Interviewer: The surface this nanobody covers is mostly beta strand, bordered by loops and a bit of helix, on cobalt-precorrin-7 (C(5))-methyltransferase from Lactobacillales.

The target sequence is: MITVTGIGPGEETLVLNRVLDEIKQAEIVIGSTRQLEIVPSTFTGLKKELPKKLSELEDFLQQEKAKRIVLLASGEPLLYGIGNWLSNKFDEEEIQIIPGISSMQYLFSRLKLSMNDTYLTSSHGKEPNFDLILSLPKVALVTDEKIGPFQIAEEIRRRGLNRTIFIGENLSYPEEKIRTFNESTVPNEKYEMNVVVLLDEG

The starting nanobody is: QLQLVESGGGLVQAGGSLRLSCTASGSTFSMGWFRQGPGKEREFVASILWDTGDPYYVDSVKGRFTISRDNAKNTLYLQMNSLKSEDTAVYYCAALEVRRDRVKFHWGKGTRVTVSS

Backbone model:
């Protein structure tokens, strides 16, 4: 049984109790070095670092799936996360998915802003569908270095549109930075790991 | 309707200091300063989260400018030290009001800062 579980946005108190219960029952826990830090010192099974290639992870999981395996996912496993990959590679009866608090949910909570009717998307590795998302009143994106907050703001400006733009960097970590701009005032700088929220207030 | 009242602009020689103030008539999520120099677009200078006091700066002013707030007076400050001719601009106070399911970005009318050589 392979269980992928979300560990939340970063803050220890936002790790759901269910995550610790799954780890306690596991024979193998897989994650990045940072993700594995949440594993209690009382865990006696195998802690395995995530391999560089997903094909190596797939091979390991196929070999060991008779054991109780926990695969750690940052935030929410199905929100542009490893849970989607796992679901595509394994049968439904071989896997279990445990939710976590996403950095998007966390940012909305910090802003005290309703998530209702929010379109959720990403710019990771691909240009987002700007025609679609800039037709909508509320959009949240996880971004990367190529298409980050400044590039999104440039596209909004190039189209002659106006948006309120929230940028949350390192959400729930001590280095957290939450700033607000419009399409003309987003700085051209290097951004840390971030979520962007776009609002059309009319 | 949130009101922003700015003050503290003026003429100062290079190397000098000025302190800008901006008083808000109500609660804000964040406040900040933007500036628009001659022939330039309005640019971010500094901002502060109102509840935590966490400050953020554009790189060109780090170490020279200090943003701060006084919760009791609903007042934002910008201490500008070691002023350069490049700092000449109209400085705009900005505030973000988050109310229920609505977000509103407010601008002040601006205060002029002129740095002479």

How are its mutants judged?

Designer: Each is compared with the running best. Structures and outcomes alike are computed predictions, with no measurement behind them. Numbering is sequential along each chain and follows no antibody scheme.

Interviewer: Does L49F, in the binder's second recognition loop, CDR2, push affinity up or down?

Designer: Far down, in the prediction. Leu49 rests against the target's Ile178, while the mutant has no reliable placement on the target. Both side chains are hydrophobic, so the ring's size or shape may be the problem.

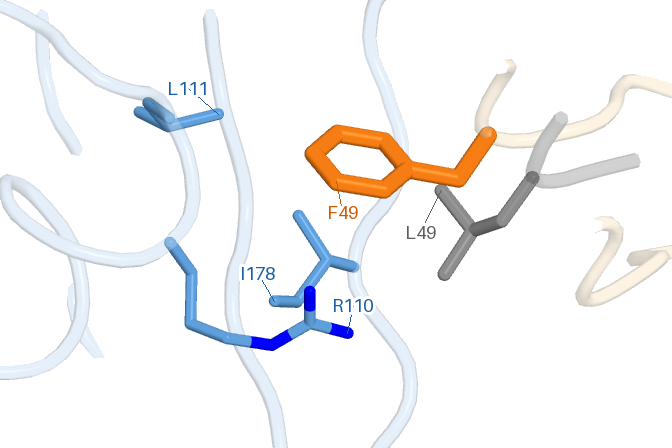
L49F with target Arg110, Leu111 and Ile178, showing the old side chain in gray, the new in orange and target residues in blue. The close-ups each come from a single predicted structure, whose polar contacts are dashed; the discussion ignores those that don't recur across predictions.

Interviewer: After F29L, in CDR1, does binding go down?

Designer: No, predicted binding goes up, and this becomes the running best. Phe29 touches target Leu111 and Ile178; leucine keeps only Leu111, and the binder's Val103 loses target Glu201. Lost contacts don't explain a gain, though leucine may fit more easily beside the helix.

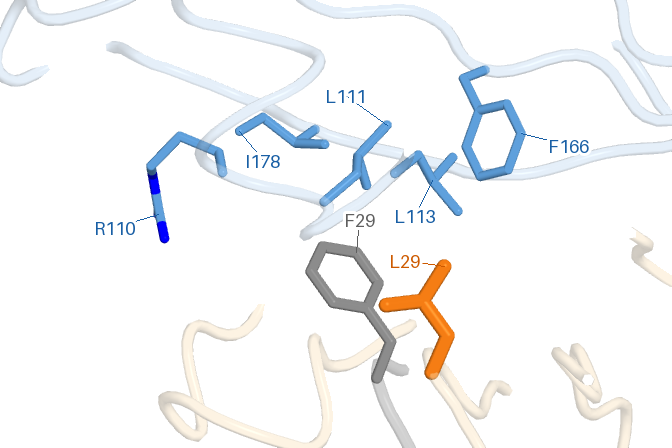
F29L with target Leu111, Phe166 and Ile178.

Interviewer: Claim: S47E, on the strand entering CDR2, binds better than the running best. Agree or disagree?

Designer: Disagree; it is predicted to bind far worse. Ser47 only grazes target Arg179, and glutamate leaves the complex uncertain. A salt bridge looks plausible, but there may be too little room for a longer, charged side chain.

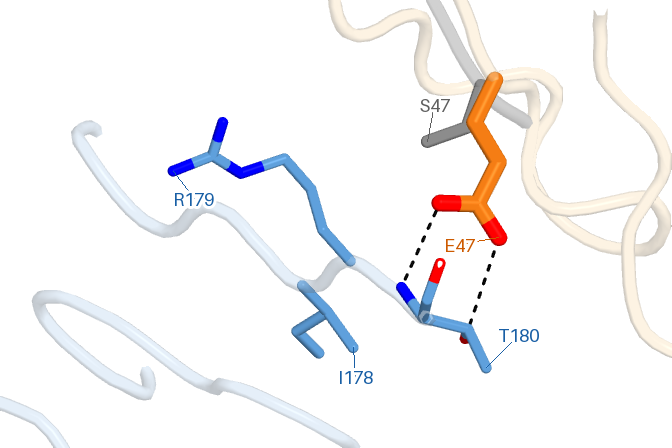
S47E with target Ile178, Arg179 and Thr180.

Interviewer: Back in CDR1, which way does L29V move affinity?

Designer: Down, as modelled. Valine touches target Leu111 just as leucine does, but it is shorter and branches nearer the backbone, so it probably fills the space less well.

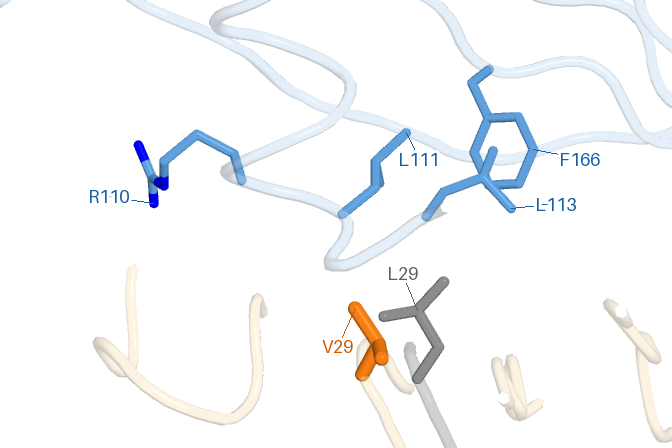
L29V with target Leu111, Leu113 and Phe166.

Interviewer: Does binding fall with L29Y?

Designer: Yes, the predicted fall is large. Leucine's fit against target Leu111 gives way to a complex too uncertain to read. Of the residues tried here, leucine seems best sized, and tyrosine's hydroxyl may be an added burden on a greasy patch.

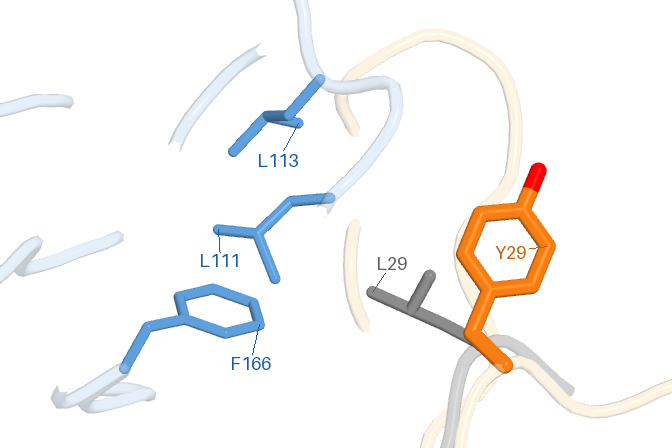
L29Y with target Leu111, Leu113 and Phe166.

Interviewer: Claim: P55A, in CDR2, makes a better binder. Agree?

Designer: Agree, it is predicted to bind better, and it joins F29L in the running best. Neither residue makes lasting contact with the target, so contacts give no explanation. Removing proline's ring might let the neighbouring backbone settle.

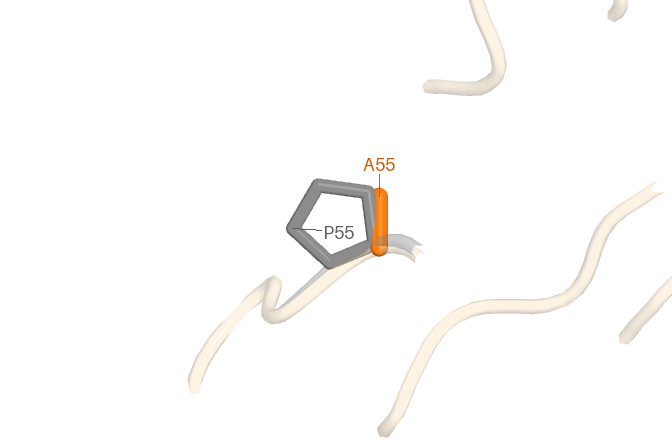
P55A, with no target residue near enough to draw.

Interviewer: Next door, does Y56I send affinity up or down?

Designer: Sharply down, by prediction. Tyr56 lies along the target strand at Lys177, Ile178 and Arg179, and with isoleucine no dependable binding arrangement emerges. A broad, flat ring can probably cover that stretch in a way a branched chain cannot.

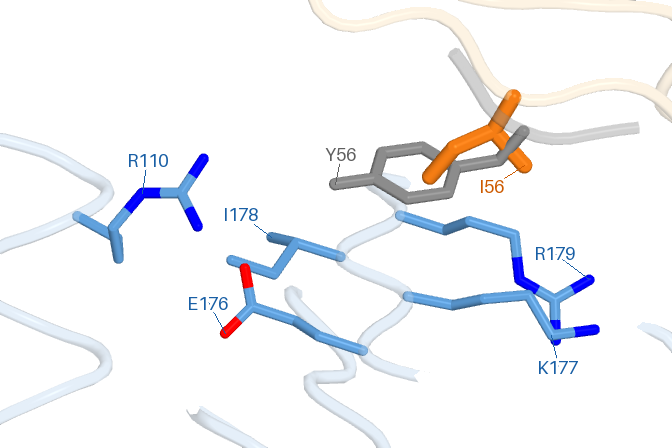
Y56I with target Lys177, Ile178 and Arg179.

Interviewer: In CDR3, does V103G lower binding?

Designer: No, computed binding rises, and the swap is carried forward. Valine sits against target Thr164 and Leu199. Glycine instead uses its backbone to hydrogen bond with Thr164 and the backbones of target Asp200 and Gly202. Elsewhere, binder Ser30 gains a hydrogen bond to target Thr180, while binder Asp101 and Phe105 settle against target Lys138 and Asn182, respectively. Losing the side chain plausibly lets the loop lie closer to the target's tail.

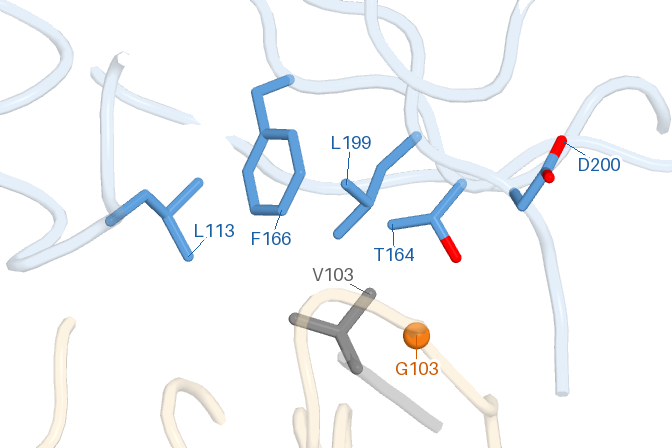
V103G with target Thr164, Leu199 and Asp200.

Interviewer: Claim: K104Y, one step along, beats the running best. Your view?

Designer: Disagree; the predictions are about equal. Lysine skims target Thr164, whereas tyrosine leans on target Gly202. Binder Ser30 and Val98 gain packing against target Thr180 and Leu199, but binder Phe105 loses target Thr180 and Asn182. These changes may cancel, and Lys104 stays.

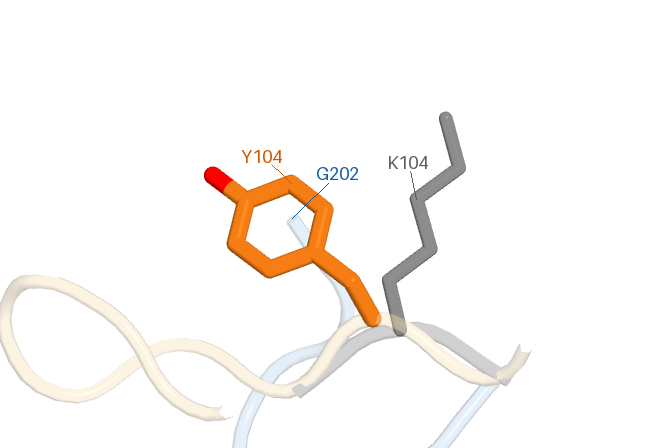
K104Y with target Gly202.

Interviewer: Does R102Y, also in CDR3, raise or lower affinity?

Designer: It lowers predicted affinity. Arginine rests on target Gly202, and tyrosine spreads over Asp200 and Glu201 as well. However, binder Gly103 loses its backbone hydrogen bond to Gly202, which may matter more than the added packing.

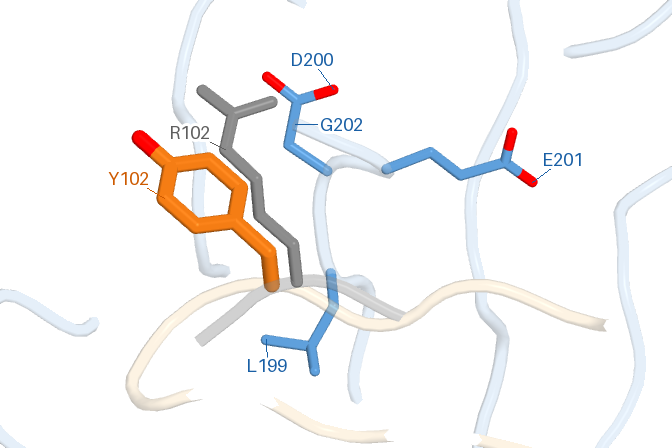
R102Y with target Asp200, Glu201 and Gly202.

Interviewer: And after R102G, does binding drop?

Designer: Yes, it is expected to drop. Glycine only brushes the target's tail, the same Gly103 hydrogen bond goes, and binder Asp101 loses its packing and salt bridge with target Lys138. Arginine seems to hold both its neighbours in position.

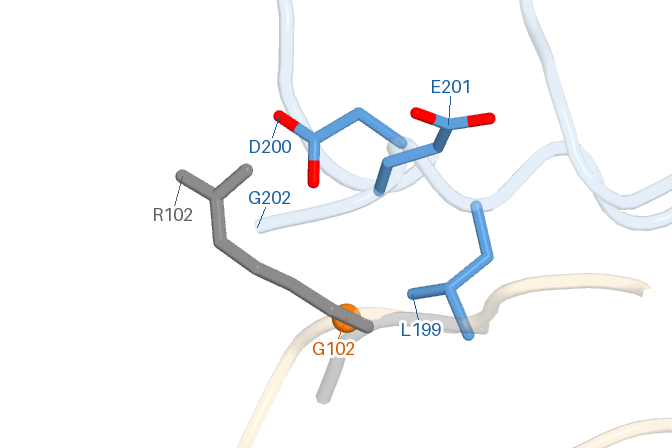
R102G with target Leu199 through Gly202.

Interviewer: Claim: L96Y, early in CDR3, improves binding. Agree or disagree?

Designer: Disagree; modelled binding is much worse. Both residues touch target Thr164, Phe166 and Thr180. With tyrosine, though, the binder loses Asp101's packing on target Lys138, Gly103's bond to target Gly202 and Phe105's contact with target Asn182. The larger ring may wedge the loop away.

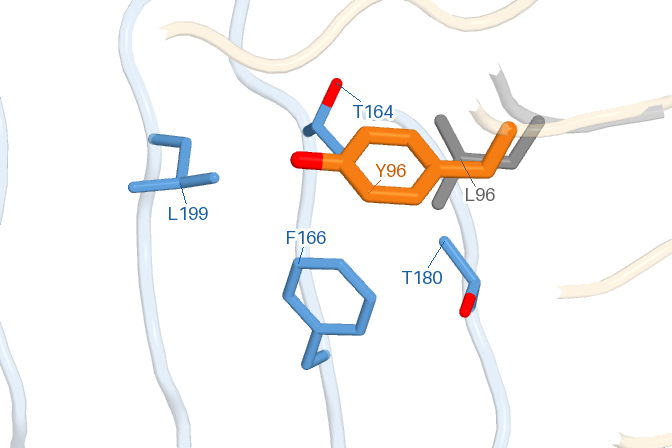
L96Y with target Thr164, Phe166 and Thr180.

Interviewer: Which direction does T28V, in CDR1, take affinity?

Designer: Neither, it seems from the prediction. The two residues are similar in shape and neither consistently reaches the target. Thr28 stays.

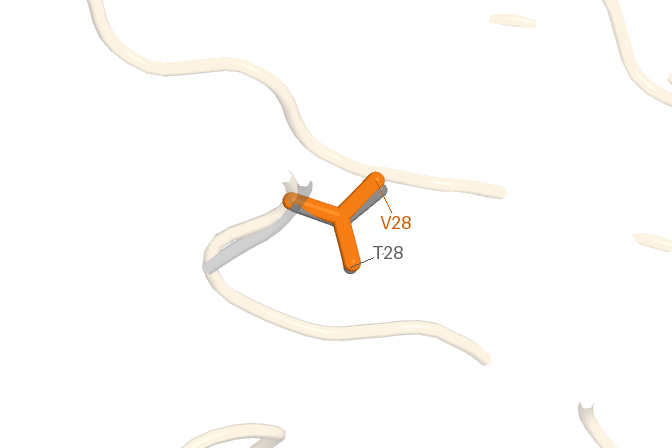
T28V, with no target residue near enough to draw.

Interviewer: Does T52R, in CDR2, weaken binding?

Designer: No, predicted binding stays about level. Threonine hardly reaches Arg110 on the target's helix. Arginine packs against it but brings two positive charges together, perhaps offsetting the benefit. Thr52 is retained.

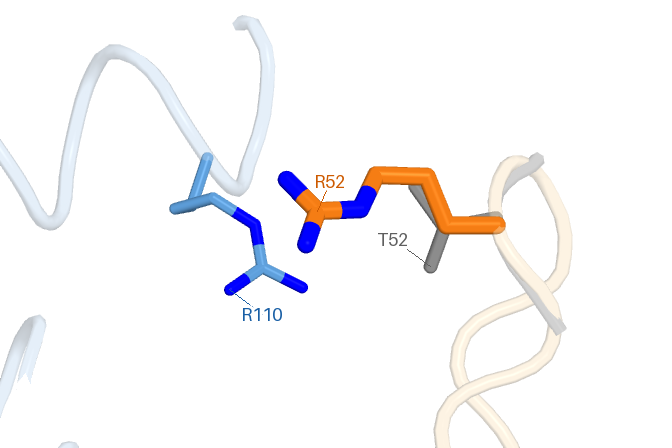
T52R with target Arg110.

Interviewer: Claim: F105H, late in CDR3, outdoes the running best. Agree?

Designer: Disagree; it is computed to be about equal. Phenylalanine covers target Thr180, Phe181 and Asn182. Histidine keeps the last two and hydrogen bonds to target Thr164, Glu201 and the Phe181 backbone, apparently an even trade. Phe105 stays.

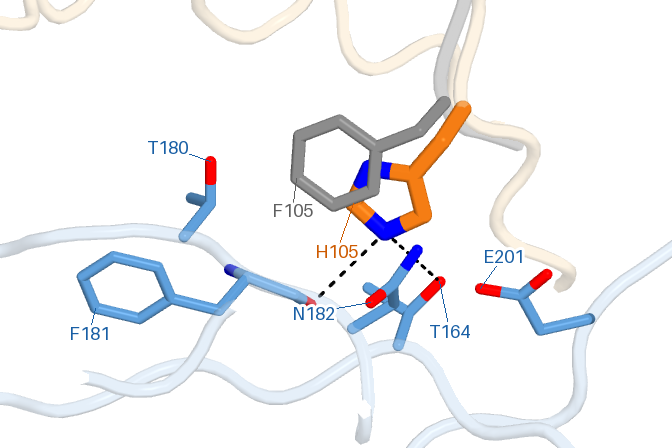
F105H with target Thr164, Phe181, Asn182 and Glu201.

Interviewer: Up or down for F105W?

Designer: Neither, as modelled, so it isn't adopted. Tryptophan keeps target Thr180 and Phe181, loses Asn182 and hydrogen bonds to the Phe181 backbone. This site seems to accept rings of different sizes.

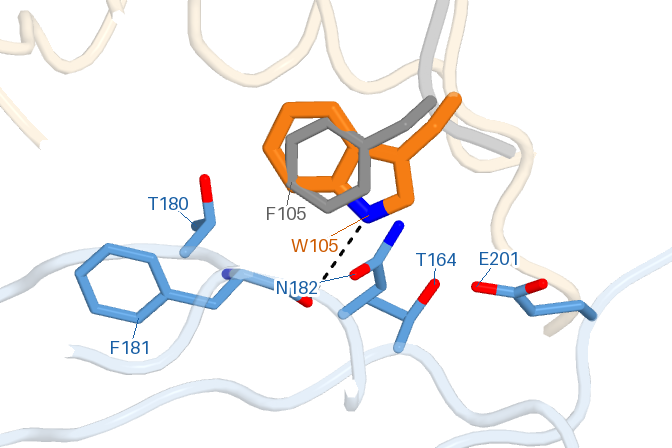
F105W with target Thr180, Phe181 and Asn182.

Interviewer: Does binding go down with F105N?

Designer: Yes, predicted binding goes down. Like histidine, asparagine hydrogen bonds to target Thr164 and Glu201, but it gives up the packing along target Thr180 to Asn182. That suggests those bonds cannot replace a ring.

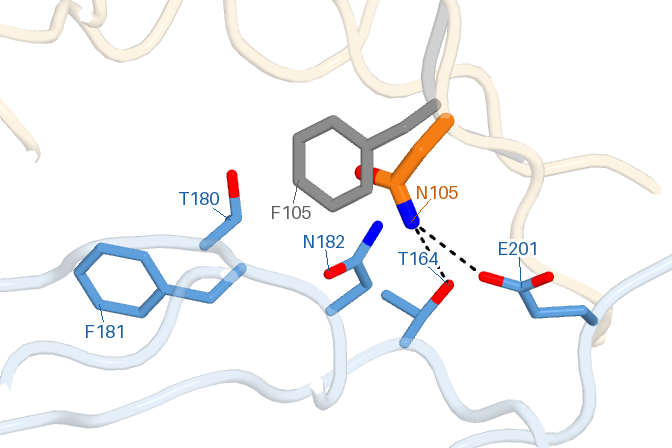
F105N with target Thr164, Phe181 and Glu201.

Interviewer: Claim: R102S, in mid-CDR3, is a better binder. Agree or disagree?

Designer: Disagree; it is predicted to be far worse. Serine loses arginine's contact with target Gly202 and just grazes Leu199. Binder Leu29 and Asp101 lose packing on target Phe166 and Lys138, and binder Ser30 loses its bond to target Thr180. The whole binder may shift, though why serine costs more than glycine is unclear.

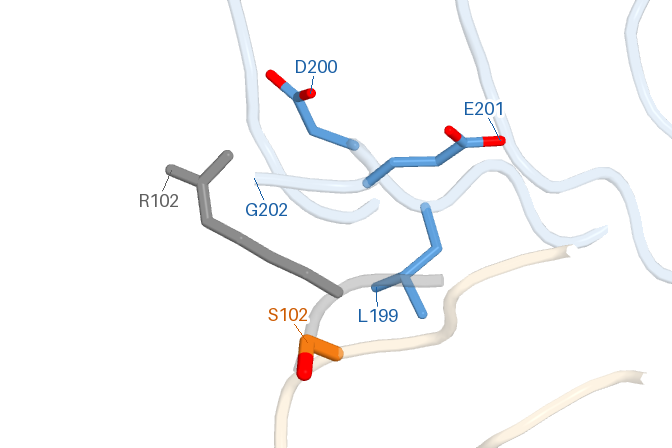
R102S with target Leu199 through Gly202.

Interviewer: Which design comes out best overall?

Designer: The one carrying F29L, P55A and V103G. It is predicted to bind far better than the start, with a confidently modelled interface.

Its sequence is: QLQLVESGGGLVQAGGSLRLSCTASGSTLSMGWFRQGPGKEREFVASILWDTGDAYYVDSVKGRFTISRDNAKNTLYLQMNSLKSEDTAVYYCAALEVRRDRGKFHWGKGTRVTVSS

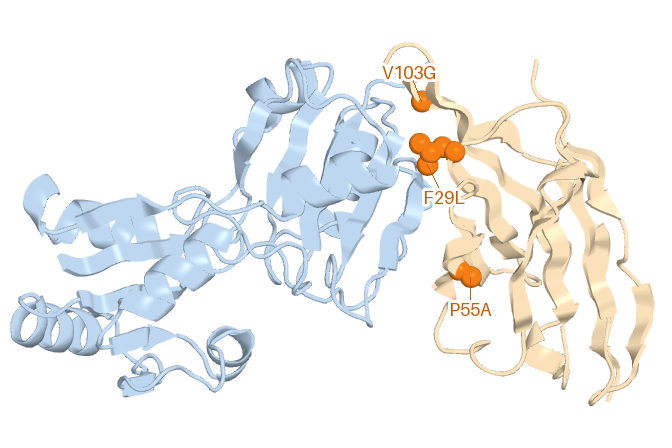
The final complex, with the target pale blue, the binder pale orange and the F29L, P55A and V103G swaps as orange spheres.

Interviewer: What does this target want from a binder?

Designer: The predictions favor well-sized hydrophobic side chains over its strands. Binder leucines at 29, 49 and 96 cover target Phe166, Ile178 and their surroundings, binder Tyr56 spans target Lys177 to Arg179, and a ring at binder position 105 meets target Phe181. The binder's Phe34, Phe44 and Trp107 add packing, and its Asp51 and Asp54 pair with target Lys112 and Arg110, though no swap tests these.

They also favor alanine over proline at binder position 55, and a CDR3 that hugs the target's tail, with Gly103 offering its backbone, Arg102 beside it and Asp101 pairing with target Lys138. On the binder, they argue against the aromatic rings tried at 29, 49 and 96, valine at 29, glutamate at 47, losing the ring at 56 or 105, and replacing Arg102.